Biochemist: The target is a YbjN domain-containing protein from Alphaproteobacteria, with this sequence: MKRAHSIVAAATLAILAGSAALAEGGAVRAQDPTSITAALFDAGIPSKISTDNYDDPLVQFRTNDRQFFILFYNCTDHADCTNIQFYARYDTNGDVGLDVVNAMNNDNRFAYAVIDDEDDVVILMDVLPGENGLSAADFNTLVDTFVEVVADFEDRVGWVPE

The starting design is a 66-residue minibinder: PQRYTDEEIERIKAYFKEQSKKKGFEFKSYWEPDSHYPDGLVAIIVAYDKNGDEVVYLPLPREPKN

The two are predicted to dock like this:
């Protein structure tokens, strides 16, 4: 459902609040992908914004010599999205079974693994930052949490990079 | 794609410029044509660390004026 009625009231105050939120204890909001990039940048995590095949925002970031994605969901006209999903995919090509995936999911609380239509493992973490957003520190805790679950997966399956 | 007013672009650009200065990074910004609109523009923000490695690439598509 499109949000046709939020046009006017935020423009004047949002300019100052937007800058302050980005810079100064900034709320990390799905509605503002630059708040995500700012939190990553300030934490020393290289990142890139682009768009996916649906013209919705897409964030890539790199840490521990690995590349990760943040997908955006529940968007209105490809903007003002309300939730995000951390995403990592591994070309396991059927070599990792559901028993390993289930064991991993039983041992981890915040992110989960699935096997996709191409028999590859995908590791996911869904986040609803809320209208008021997360602090940069709390957002970066979620980044660390996701990266830790991905590392646990790699250890379980003996993943050797390229 | 998420779009930004001129005021938002200038504030975001100023933020990344100031943070880049504090970290000793090289900051650049420039405009590119927007492939989705005639006469549309995208503000590009990029920073490089002391080794010359890219640490942010942030395109900010501008709102259409009309």

Where do they meet?

Structural biologist: At a target helix bearing Thr34, Thr37, Ala38, Phe41 and Asp42, and a strand running from Ser47 to Thr51. The binder's first helix lies against the target helix, its third strand pairs with the target strand, and its N-terminus reaches loops around the target's Gln31 and Ala79. However believable, all the structures and binding effects here are computed, not measured.

Biochemist: The first step mutates the binder's proline 1 to valine, serine 20 to alanine and leucine 58 to glutamate. What happens?

Structural biologist: It ranks far worse. Val1 only grazes the target's Asp55, where proline rested, and position 20 stays peripheral. Glu58 hydrogen-bonds to the target's Thr34 and Thr37, but brings charge beside its hydrophobic Ile49. That may be costly, though no mutation is isolated.

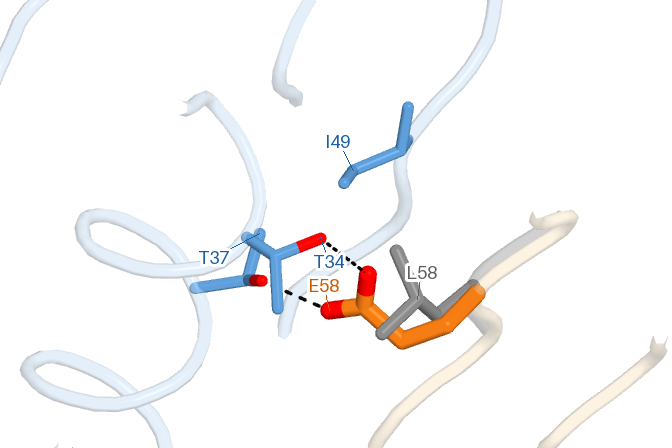
Leucine 58 to glutamate near the target's Thr34, Thr37 and Ile49, with the old side chain gray, the new orange and target residues blue. These views use one predicted model apiece and draw its polar contacts as dashes; only those that persist from model to model count as bonds in the text.

Biochemist: What about tyrosine 4 to lysine, valine 55 to serine and valine 56 to asparagine?

Structural biologist: Far worse than the start, and no reliable pose emerges. Tyr4 lay against the target's Thr34 and both valines against its Phe41, so polar replacements plausibly strip away hydrophobic cover.

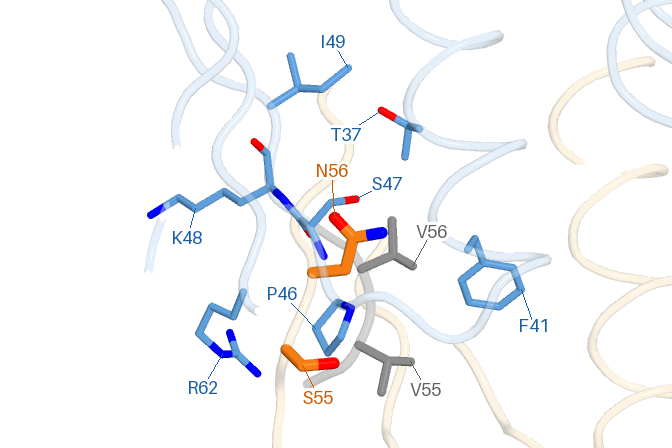
Valine 55 to serine and valine 56 to asparagine, overlaid on the earlier pose near the target's Phe41 and Ser47.

Biochemist: And proline 59 to phenylalanine?

Structural biologist: That ranks better and becomes the running best. Proline leaned on the target's Ile49 but has no amide hydrogen to donate. Phe59 forms a backbone hydrogen bond with Ile49 and touches the target's Thr51, so extended strand pairing is a likely reason.

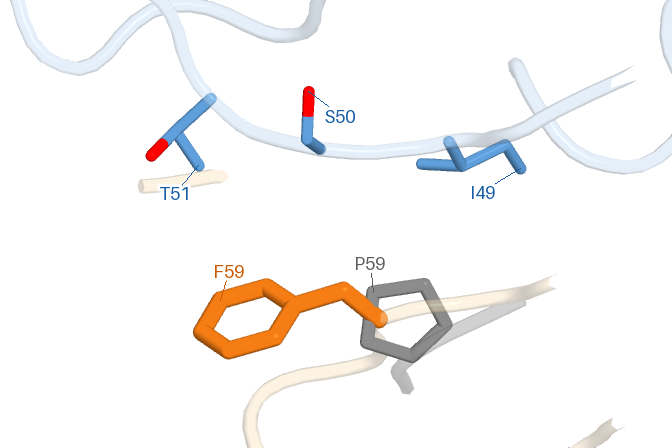
Proline 59 to phenylalanine beside the target's Ile49, Ser50 and Thr51.

Biochemist: From there, phenylalanine 16 to leucine, phenylalanine 59 to methionine and leucine 60 to aspartate?

Structural biologist: The trio ranks far worse, with the binder's placement uncertain. Phe16 spanned the target's Thr37, Ala38 and Phe41, while Leu60 brushed its Thr34 and Ile49. A smaller side chain at 16 or a charge at 60 could be responsible, and Met59 can't be judged separately.

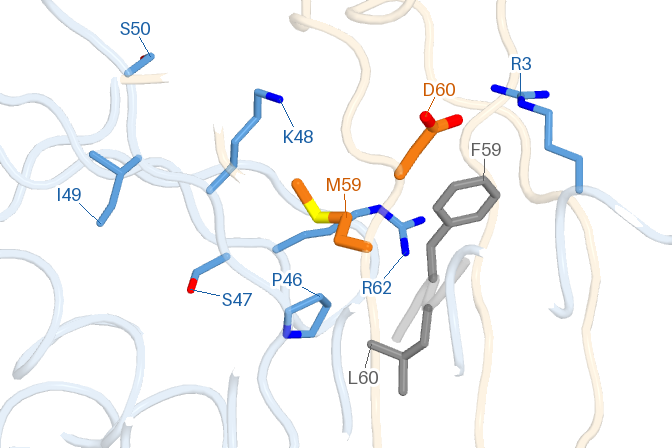
Phenylalanine 59 to methionine and leucine 60 to aspartate, with the target's Pro46 to Ser50.

Biochemist: How does tyrosine 30 to tryptophan fare?

Structural biologist: The ranking is essentially unchanged. Neither ring, on the binder's first strand, keeps in touch with the target. Tyrosine stays.

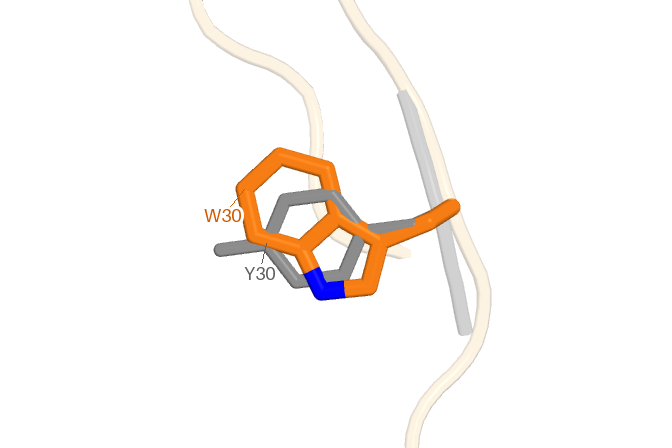
Tyrosine 30 to tryptophan, with no target residue near enough to draw.

Biochemist: Tyrosine 57 to histidine?

Structural biologist: It ranks about level, so tyrosine is kept. Both residues lie against the target's Lys48 and make backbone hydrogen bonds with its Ser47 and Ile49, bonds that need no particular ring.

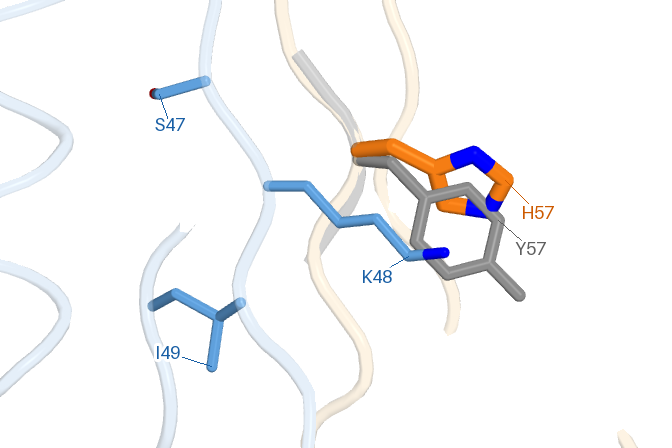
Tyrosine 57 to histidine beside the target's Ser47, Lys48 and Ile49.

Biochemist: Suppose we mutate tyrosine 15 to serine, valine 55 to isoleucine and valine 56 to alanine.

Structural biologist: Then the design ranks far worse, and the pose shifts. Tyr15 covered the target's Ala38 and hydrogen-bonded to its Asp42; serine does neither. Ile55 and Ala56 both touch the target's Phe41, but the binder's Phe16 and Gln19 lose helix contacts. I suspect the missing tyrosine, though the mutations come together.

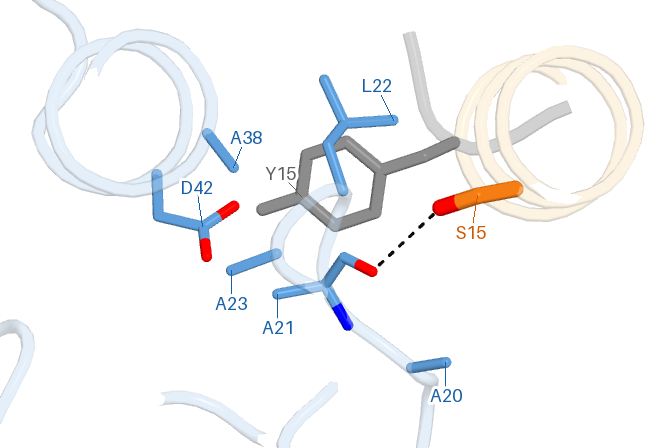
Tyrosine 15 to serine, with the target's Leu22, Ala38 and Asp42.

Biochemist: What does leucine 58 to valine do?

Structural biologist: It ranks worse. Leucine nestles against the target's Thr37 and Ile49, which valine hardly reaches. Hydrophobic character alone seems insufficient without the length.

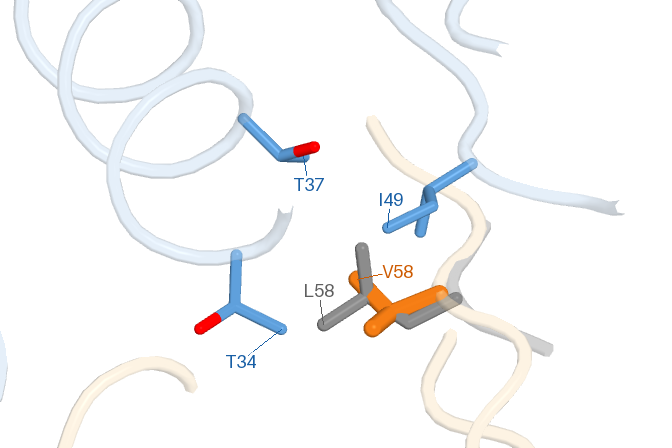
Leucine 58 to valine near the target's Thr34, Thr37 and Ile49.

Biochemist: And leucine 60 to serine?

Structural biologist: Far worse than the running best. Leucine only skimmed the target's Thr34 and Ile49, yet with serine the binder shifts, losing Phe59's backbone bond and Gln2's bonds to the target's Gln31 and His78. Leu60 may brace the strand's end more than its light contacts suggest.

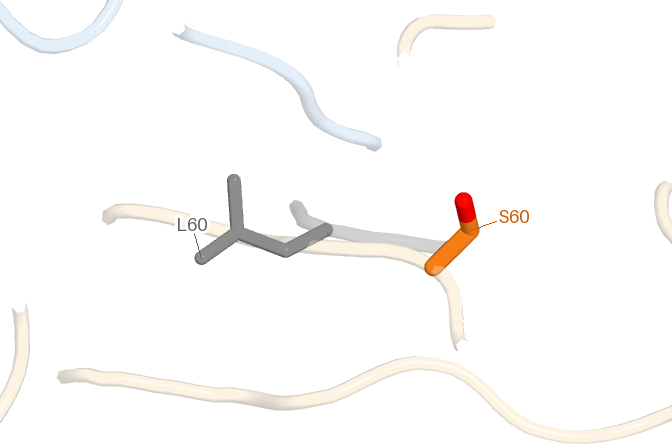
Leucine 60 to serine, with the old binder overlaid on the new pose and no target residue within drawing range.

Biochemist: Near the N-terminus, glutamine 2 to tyrosine?

Structural biologist: This mutation ranks far worse. Gln2 hydrogen-bonded to the backbone of the target's Gln31, His78 and Asp80. Tyrosine instead rests against the target's Ala17, Gly18 and Ala79 without those bonds, which suggests a compact polar group suits these loops.

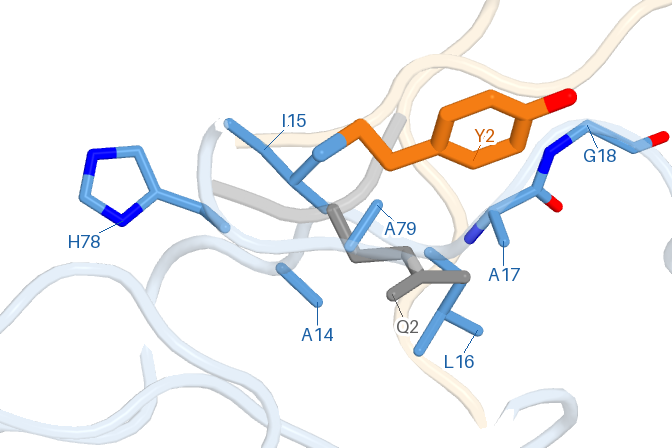
Glutamine 2 to tyrosine, with the target's Ala17, Gly18, His78 and Ala79.

Biochemist: Take serine 20 to alanine, tyrosine 57 to arginine and phenylalanine 59 to glutamate.

Structural biologist: The ranking hardly moves, and none is kept. Ala20 remains marginal, and the strand pairing holds. Glu59 forms a salt bridge with the target's Lys48, while Arg57 puts a like charge near that lysine, so the effects may cancel.

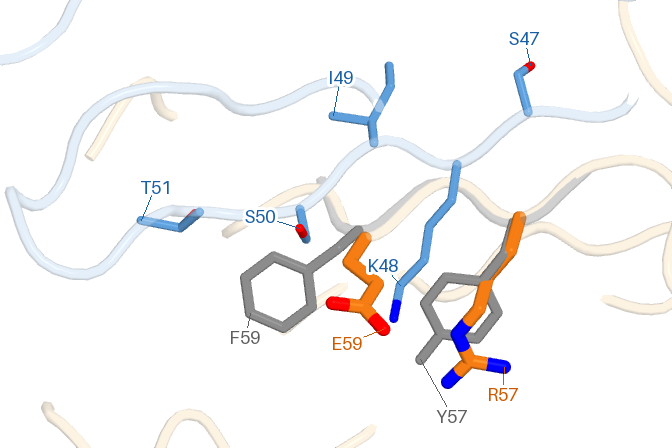
Tyrosine 57 to arginine and phenylalanine 59 to glutamate along the target's Ser47 to Thr51.

Biochemist: How about phenylalanine 25 to valine, tyrosine 57 to asparagine and leucine 58 to alanine?

Structural biologist: Together they rank far worse. Val25 still meets the target's Phe41 and Asn57 keeps the backbone bonds, but Ala58 loses the target's Thr37. That fits the result with valine at 58, although the other mutations may contribute.

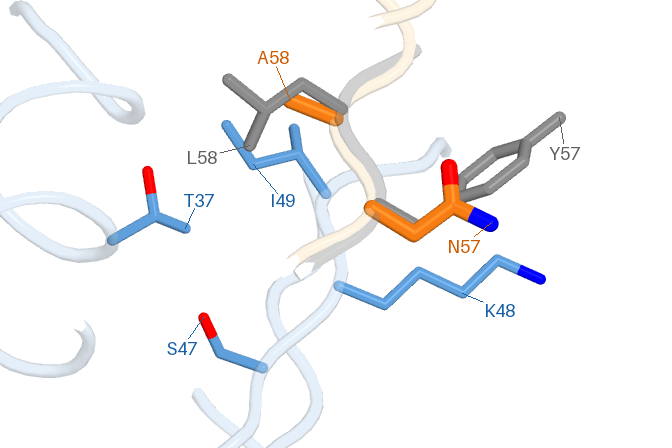
Tyrosine 57 to asparagine and leucine 58 to alanine, with the target's Thr37, Lys48 and Ile49.

Biochemist: Glutamine 2 to tryptophan, phenylalanine 25 to leucine and leucine 58 to methionine?

Structural biologist: That combination ranks far worse. Trp2 spreads over the target's Pro33, Ile49 and Pro57 but loses glutamine's hydrogen bonds, as tyrosine did. Leu25 retains the target's Phe41, while Met58 gives up its Thr37. Either loss could matter.

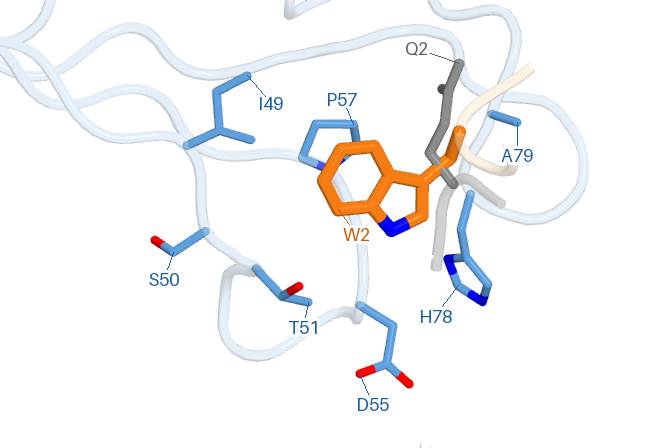
Glutamine 2 to tryptophan, with the target's Ile49, Ser50, Pro57 and Ala79.

Biochemist: What comes of lysine 23 to phenylalanine?

Structural biologist: No real change in rank, so lysine remains. Both side chains lie against the target's Phe41 and Asp42. Lysine's hydrogen bond to the Asp42 backbone goes, but the binder's Gln19 gains one to Asp42, perhaps compensating.

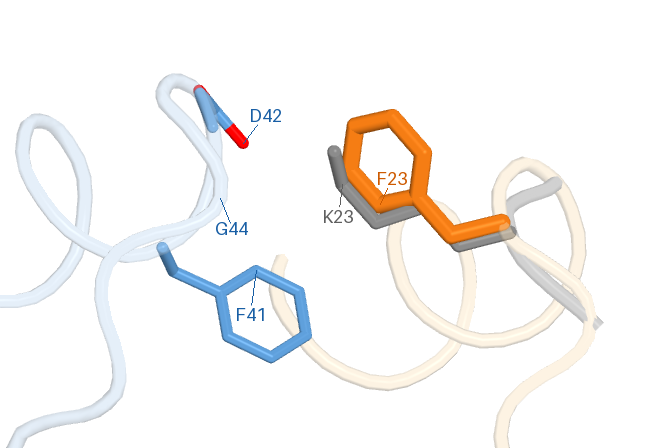
Lysine 23 to phenylalanine beside the target's Phe41, Asp42 and Gly44.

Biochemist: And glutamate 8 to histidine, serine 20 to phenylalanine and leucine 60 to asparagine?

Structural biologist: They rank far worse and yield no dependable pose. Glu8 had no lasting target contact, and Ser20 only grazed the target's Phe41. A ring at 20 might crowd that spot, but a polar residue at 60 is also suspect, given serine's result.

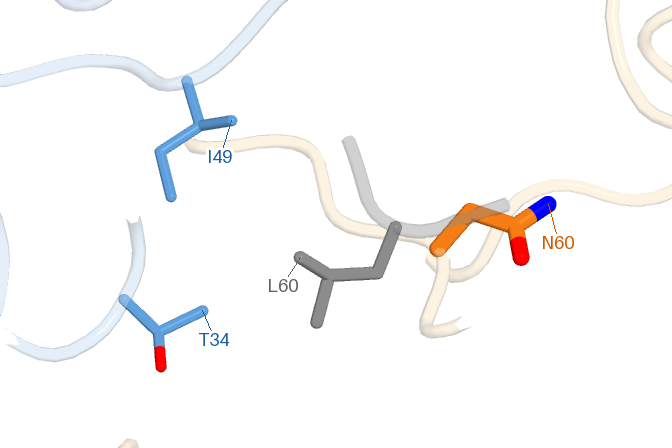
Leucine 60 to asparagine, overlaid on the earlier pose near the target's Thr34 and Ile49.

Biochemist: What about isoleucine 12 to threonine, histidine 36 to arginine and phenylalanine 59 to glutamate?

Structural biologist: This set ranks better, and all three enter the running best. Thr12 keeps isoleucine's contact with the target's Thr34. Arg36, in a binder loop, forms a salt bridge with the target's Asp55, where histidine made no stable contact. Glu59 preserves the backbone bond and touches the target's Ser50, while the binder's Leu60 settles against Thr34 and Ile49 on the target. The salt bridge is an appealing explanation, but it isn't tested alone.

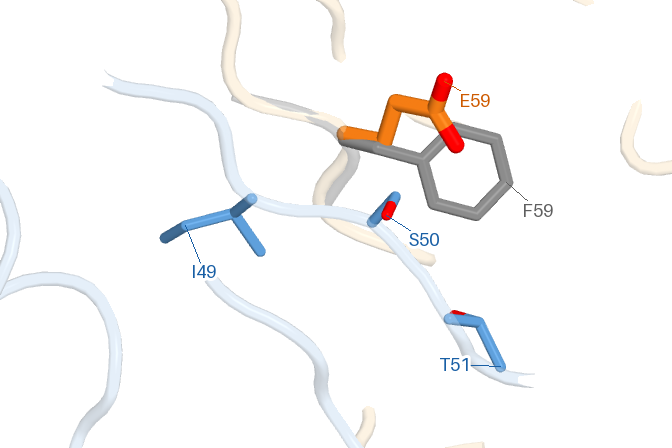
Phenylalanine 59 to glutamate beside the target's Ile49, Ser50 and Thr51.

Biochemist: On that background, leucine 60 to serine?

Structural biologist: Again it ranks far worse. Serine gives up leucine's hold on the target's Thr34 and Ile49, and the binder's Thr12 loses Thr34 too. A sizeable hydrophobic group seems to matter in both backgrounds.

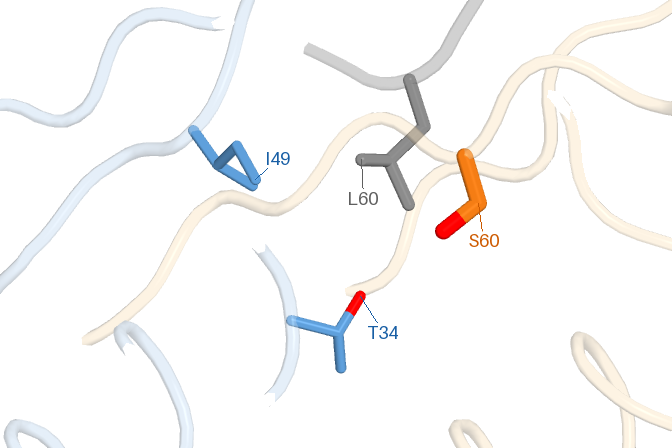
Leucine 60 to serine near the target's Thr34 and Ile49.

Biochemist: Which design is best overall?

Structural biologist: The one carrying Thr12, Arg36 and Glu59. It ranks far better than the start, with a confidently predicted interface: PQRYTDEEIERTKAYFKEQSKKKGFEFKSYWEPDSRYPDGLVAIIVAYDKNGDEVVYLELPREPKN

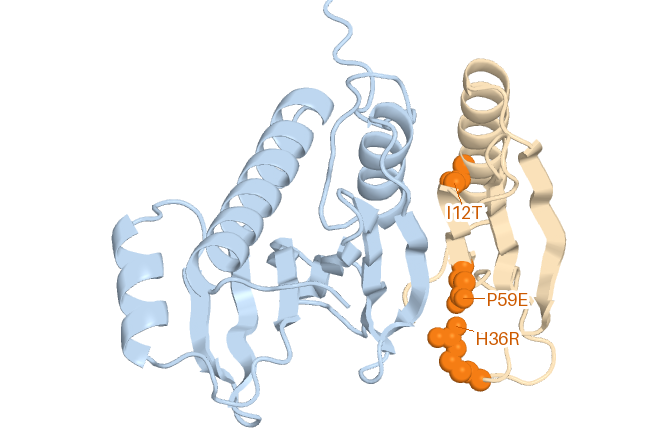
The final complex, with the target pale blue, the binder pale orange and side chains that differ from the start as orange spheres.

Biochemist: So what does this target want from a binder?

Structural biologist: The predictions favor backbone pairing with the target's Ser47 and Ile49 through binder positions 55, 57 and 59, with some side-chain freedom at 57 and 59 but no proline at 59. They favor leucines at 58 and 60 against the target's Thr34, Thr37 and Ile49, and glutamine at 2 for hydrogen bonds to the loops. Less certainly, since the evidence comes from combined mutations, they favor Tyr15, Phe16, Phe25 and Val56 around the target's Ala38 and Phe41, and Arg36 opposite its Asp55. They disfavor large aromatics at 2, shorter side chains at 58 and polar ones at 60.